# Reviewing a nanobody against Selenoprotein F

Target, Selenoprotein F from Neoptera (possibly a single domain): MVKRYAQARLEVCTCKFGVYPQIQAFVKSDRPSKFPNLQIKYVRGLDPIIKLMDKDGNIQDVLAIEKWDTDTVEEFLKTHLISPDEEKEDYLRTNEI

Starting nanobody: QVQLQESGGGLVQAGGSLRLSCTASGRTSSILEVGWFRQAPGKEREFVATVVLFKGYTDYADSVKGRFTISRDNAKNTVYLQMNSLKPEDTAVYYCAAIVEGKYDPDSLYQYWGQGTQVTVSS

The target's site comprises helical residues Thr14 to Val19, Gln24, Val27 and Lys28, a strand from Ile40 to Tyr42, and loop residues Cys13, Arg44 and Gly45. Numbering is sequential along each chain and follows no antibody scheme. All structures and binding changes here are computed, and none is measured in the lab.

## Round 1: L109E and Y110W

In the binder's CDR3, Leu109 rests against target Arg44 and Gly45, and Tyr110 against Arg44. The predicted consequence of substituting both is greatly weakened binding. No reliable pose emerges, so adding an acid near this arginine is evidently not enough, though either change could be responsible.

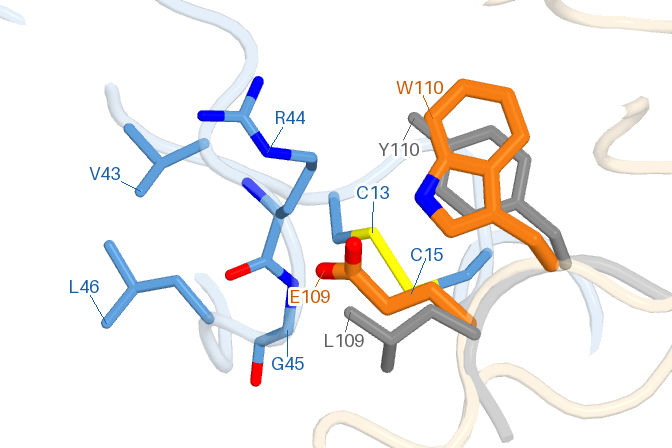
L109E and Y110W laid onto the earlier pose near Arg44 and Gly45, with old side chains gray, new ones orange and target residues blue. In every panel, a dashed line is a polar contact in that particular model; the discussion ignores those that don't recur across predictions.

## Round 2: K55L and L109P

Lys55 in CDR2 touches target Lys28 and hydrogen-bonds to the Ser29 backbone, while Leu109 meets Arg44 and Gly45. This variant's predicted affinity is far lower than the running best's. Its placement is uncertain; leucine cannot keep the hydrogen bond, and proline may distort CDR3.

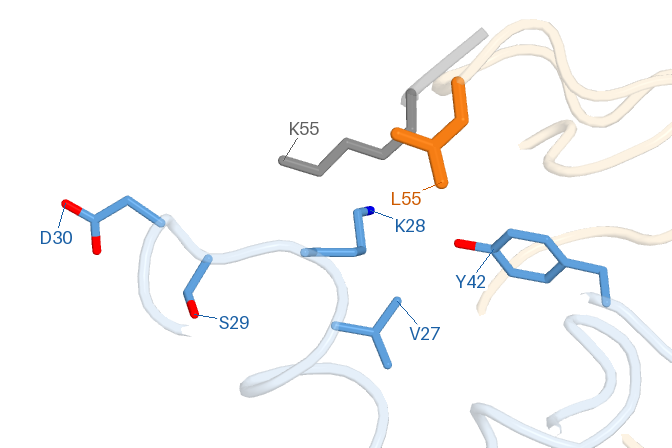
K55L beside target Lys28, Ser29 and Tyr42.

## Round 3: K55D

Binder Lys55, beside target Lys28 and Ser29, now becomes aspartate. The resulting sequence is predicted to bind much more tightly and becomes the running best. Asp55 contacts and hydrogen-bonds to target Tyr42, and binder Phe54 additionally reaches Val27. Removing a positive charge next to Lys28 probably helps too.

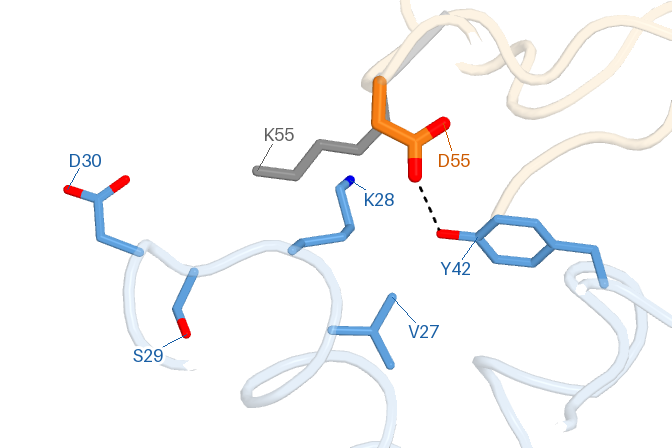
K55D with target Val27, Lys28 and Tyr42.

## Round 4: Y57Q and Y104E

Tyr57 in CDR2 lies against target Lys41 and Tyr42; Tyr104 in CDR3 covers Cys15, Lys16 and Val19. With both replaced, modelled affinity is compromised. Gln57 keeps Tyr42 and bonds to the Ile40 backbone but loses Lys41. Glu104 retains only Cys15, and binder Leu109 leaves Gly45. The new hydrogen bond apparently cannot repay the lost packing.

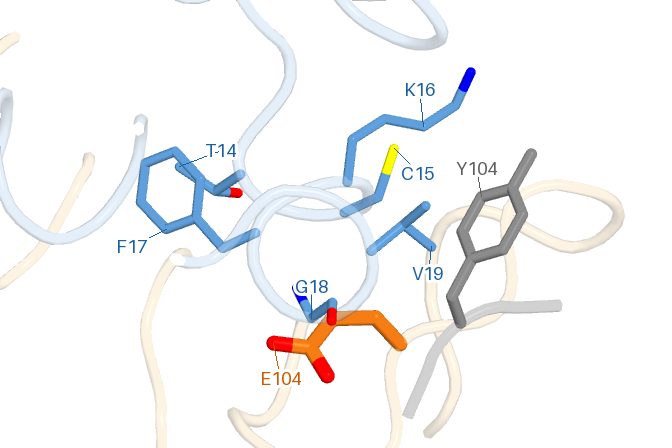
Y104E beside target Cys15, Lys16 and Val19.

## Round 5: V52W

Val52 in CDR2 sits against target Thr14 and Tyr42. One would expect the tryptophan variant to bind far more weakly than the running best. It finds no dependable pose, suggesting that the indole is too large for this space.

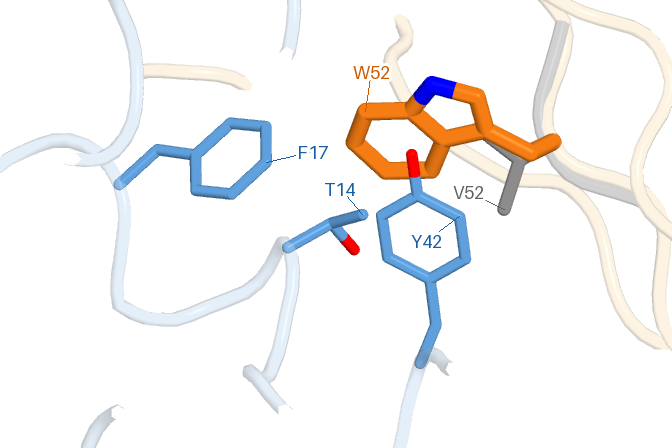
V52W laid onto the earlier pose near target Thr14 and Tyr42.

## Round 6: E101D and L109V

In the running best, CDR3's Glu101 hydrogen-bonds to target Gln24 and forms a salt bridge with Lys28, while Leu109 touches Arg44 and Gly45. Shortening both strengthens predicted binding, and the pair is carried forward.

Asp101 keeps the Gln24 bond without the salt bridge. Val109 exchanges Gly45 for Cys15, which binder Tyr104 releases. Shorter side chains may seat the loop better, but this round cannot divide the credit.

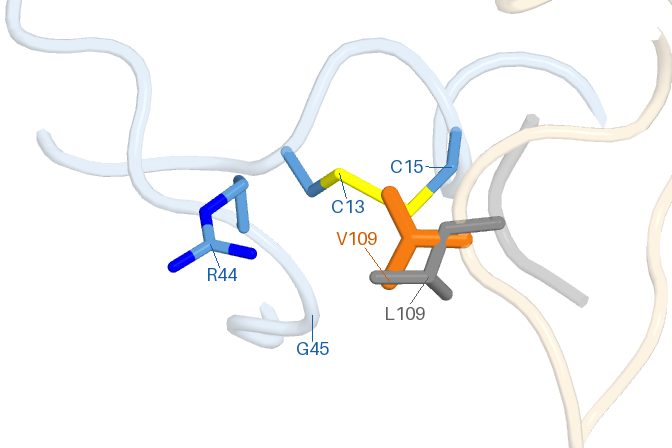
L109V with target Cys15, Arg44 and Gly45.

## Round 7: F54E

Phe54 in CDR2 nestles among target Phe17, Val27, Lys28 and Tyr42. With glutamate there, computed affinity is far lower, and no pose is trustworthy. Despite the nearby lysine, this largely hydrophobic patch probably makes a charge costly to bury.

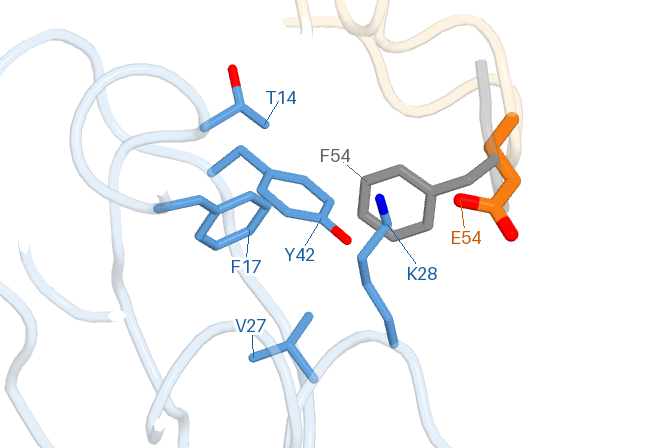
F54E among target Phe17, Val27, Lys28 and Tyr42.

## Round 8: L32E and D55Q

Leu32 in CDR1 contacts target Thr14 and Phe17, and Asp55 bonds to Tyr42. The sequence containing both substitutions is predicted to bind much more loosely. Its pose is unresolved; placing a charge against Phe17 and removing the acid at 55 are both plausible causes.

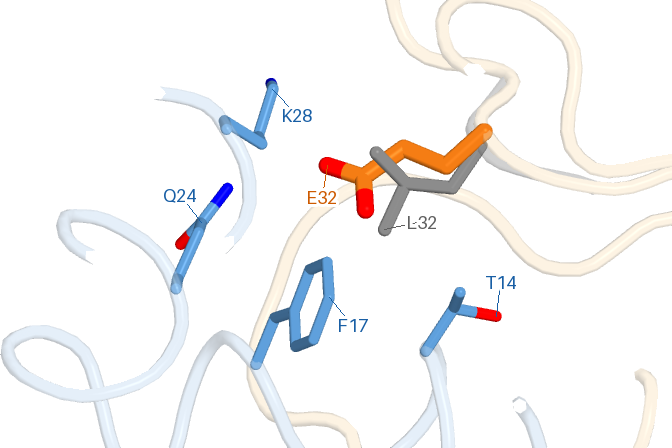
L32E laid onto the earlier pose beside target Thr14 and Phe17.

## Round 9: V52W and V109R

Binder Val52 touches target Thr14 and Tyr42, and Val109 touches Cys15 and Arg44. Modelled affinity for this pair is severely compromised, with no convincing placement. V52W did as much alone, so the effect of putting arginine near Arg44 remains unknown.

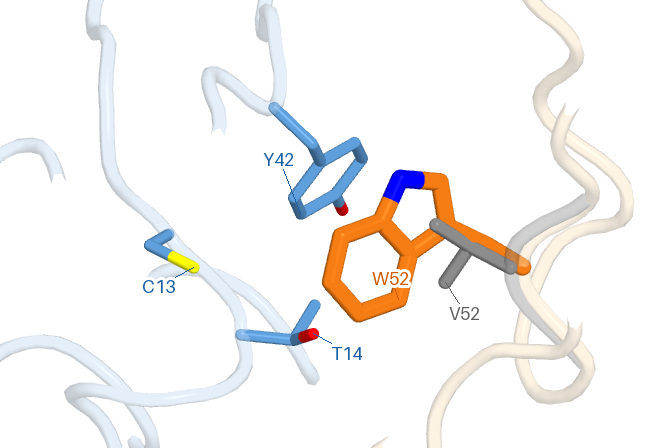
V52W laid onto the earlier pose near target Cys13, Thr14 and Tyr42.

## Round 10: K103R and Y104M

In CDR3, Lys103 grazes target Cys15, while Tyr104 rests on Lys16 and Val19. One would expect this variant to bind more tightly, and it becomes the running best. Arg103 brushes Cys15, Gly18 and Val19, and Met104 settles against Gly18. Flexible methionine may suit the surface that glycine leaves open, although these sparse contacts hardly explain the gain and neither substitution is isolated.

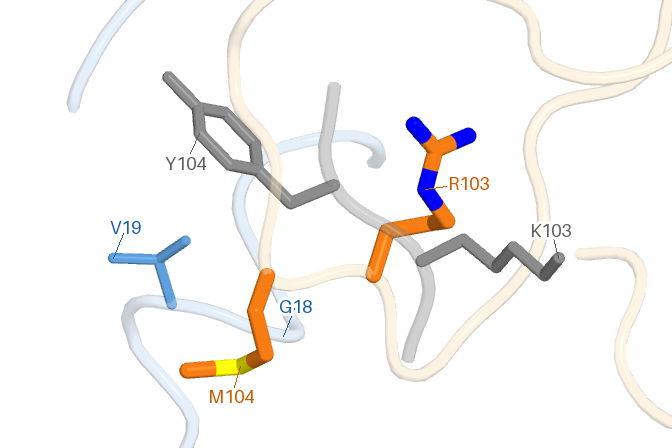
K103R and Y104M near target Gly18 and Val19, with the old binder laid onto the new pose.

## Round 11: G102K and V109I

Binder Gly102 lies just within reach of target Gly18, and Val109 meets Cys15 and Arg44. The predicted consequence of enlarging both is much weaker binding. No credible pose remains; the loop may need glycine's flexibility, or either larger side chain may crowd the target.

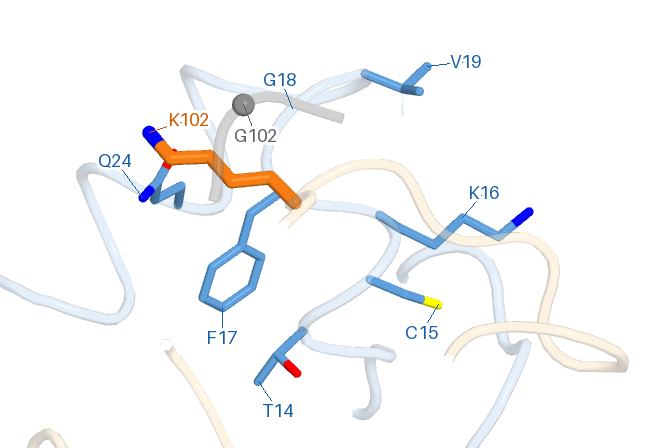
G102K laid onto the earlier pose near target Phe17, Gly18 and Val19.

## Round 12: L32F and D101E

Binder Leu32 leans on target Thr14 and Phe17, and Asp101 bonds to Gln24. The variant's computed affinity is lower than the running best's. Phe32 keeps both partners, whereas Glu101 makes no lasting contact, making the lost Gln24 bond the likelier cause.

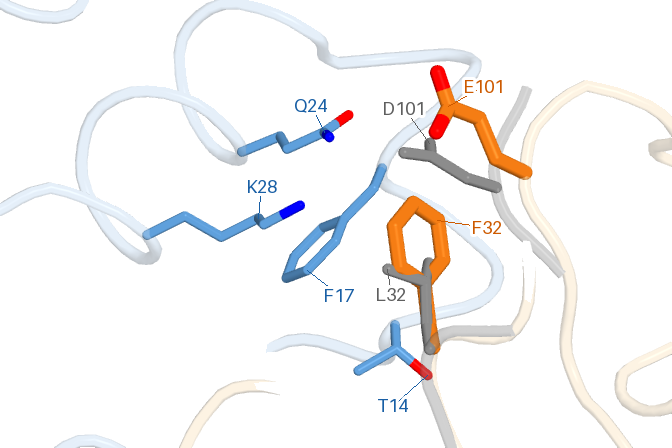
L32F and D101E with target Thr14, Phe17 and Gln24.

## Round 13: V52I and R103G

Binder Val52 contacts target Thr14 and Tyr42, while Arg103 skims Cys15, Gly18 and Val19. The sequence with both substitutions is predicted to bind more loosely. Ile52 retains only Tyr42, and Gly103 has no stable contact. A poorer fit at 52 or a more mobile CDR3 could account for it.

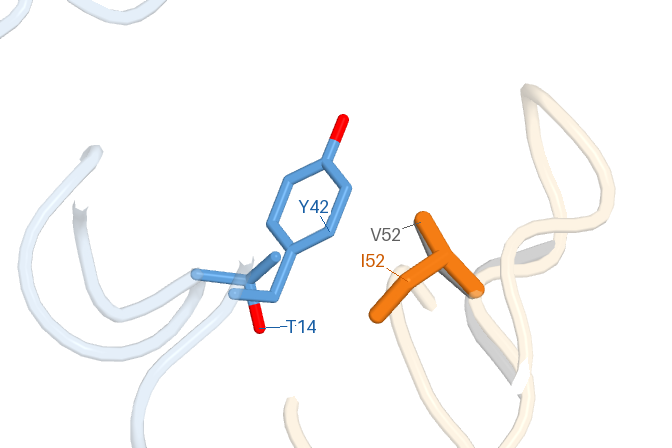
V52I beside target Thr14 and Tyr42.

## Round 14: V52A and Y110S

Binder Val52 adjoins target Thr14 and Tyr42, and Tyr110 lies against Arg44. Trimming both badly compromises modelled affinity and leaves the pose undetermined. Each substitution removes packing surface, so either could be the cause.

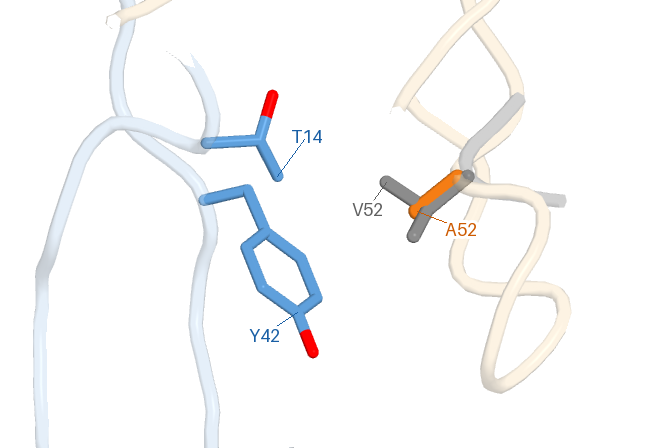
V52A laid onto the earlier pose by target Thr14 and Tyr42.

## Round 15: D101E and M104Y

Binder Asp101 bonds to target Gln24, and Met104 touches Gly18. With both starting residues restored, one would expect weaker binding. Glu101 trades Gln24 for a salt bridge with Lys28, and Tyr104 returns to Lys16 and Val19. These contacts apparently do not make up for those surrendered.

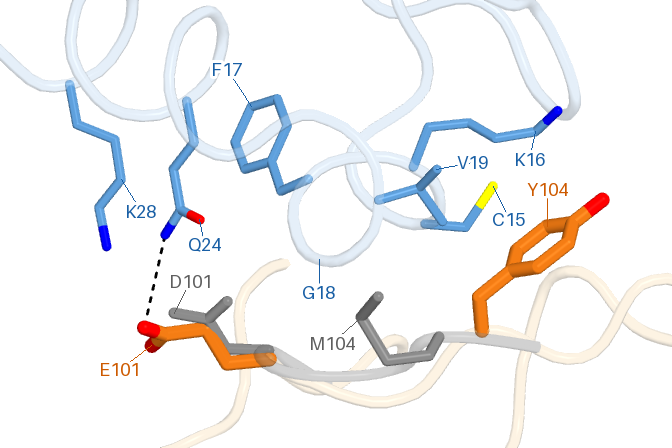
D101E and M104Y with target Lys16, Gly18, Val19, Gln24 and Lys28.

## Round 16: D101E

Binder Asp101, the partner of target Gln24, is lengthened on its own. The predicted consequence is greatly weakened binding. Glu101 holds no steady contact, suggesting that aspartate's shorter reach positions the carboxylate better in this loop. The milder losses in rounds 12 and 15 hint that the cost depends on the surrounding residues.

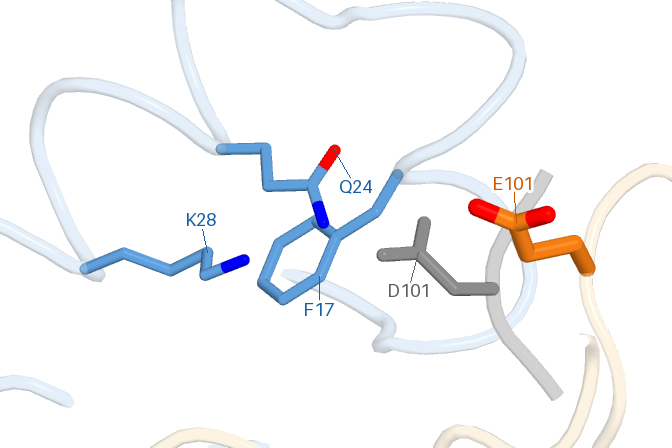
D101E near target Phe17, Gln24 and Lys28.

## Round 17: F54R and Y110E

Binder Phe54 contacts target Phe17, Val27, Lys28 and Tyr42, and Tyr110 contacts Arg44. This variant's predicted affinity is far lower, and it cannot be placed reliably. Both substitutions exchange a ring for a charge; the one at 54 echoes round 7 but is not isolated here.

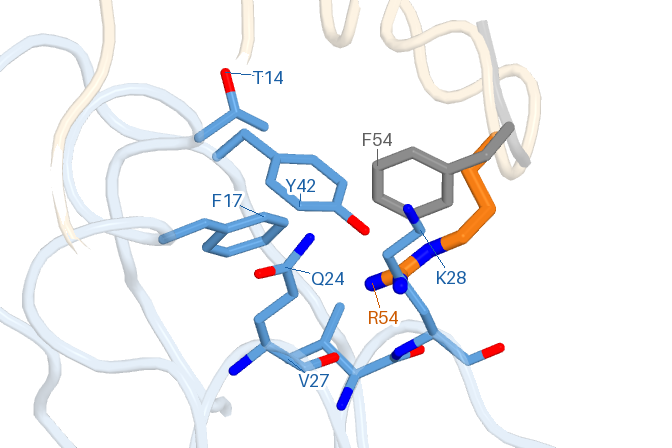
F54R laid onto the earlier pose among target Phe17, Val27, Lys28 and Tyr42.

## The final design: K55D, E101D, K103R, Y104M and L109V

The overall best comes from round 10. It has a confidently modelled interface and is predicted to bind far more tightly than the start.

Final sequence: QVQLQESGGGLVQAGGSLRLSCTASGRTSSILEVGWFRQAPGKEREFVATVVLFDGYTDYADSVKGRFTISRDNAKNTVYLQMNSLKPEDTAVYYCAAIVDGRMDPDSVYQYWGQGTQVTVSS

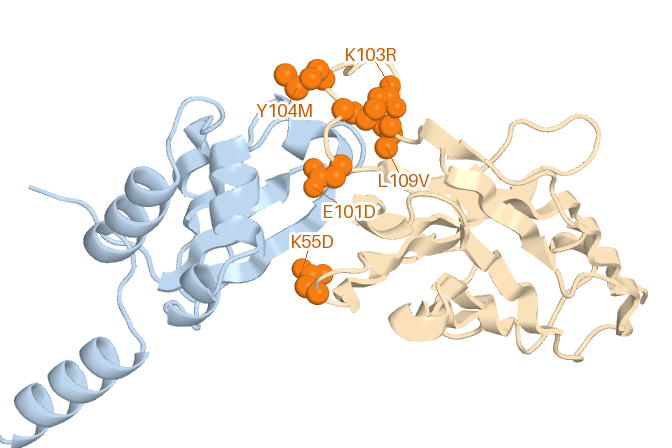
The whole final complex, with the target pale blue, the binder pale orange and side chains that differ from the start as orange spheres.

## What the target wants

The predictions favor a close hydrophobic fit around target Thr14, Phe17, Val27 and Tyr42, supplied by binder Leu32, a compact Val52 and an aromatic Phe54. Beside it they favor short acids: Asp55 bonding to Tyr42 and Asp101 to Gln24. Single substitutions support the choices at 52, 54, 55 and 101.

Paired substitutions give more tentative support to binder Tyr57 against target Lys41 and Tyr42, Gly102, Arg103 and Met104 near Gly18, and Val109 and Tyr110 by Arg44. Binder Glu33, Phe47 and Ile99 also touch the target but are untested.

The predictions argue against great bulk at 52, charge at 54, a return to lysine at 55 and a longer acid at 101. The target's lysines and arginine may invite salt bridges, but no variant that trades a hydrophobic or aromatic contact for an acid improves predicted binding.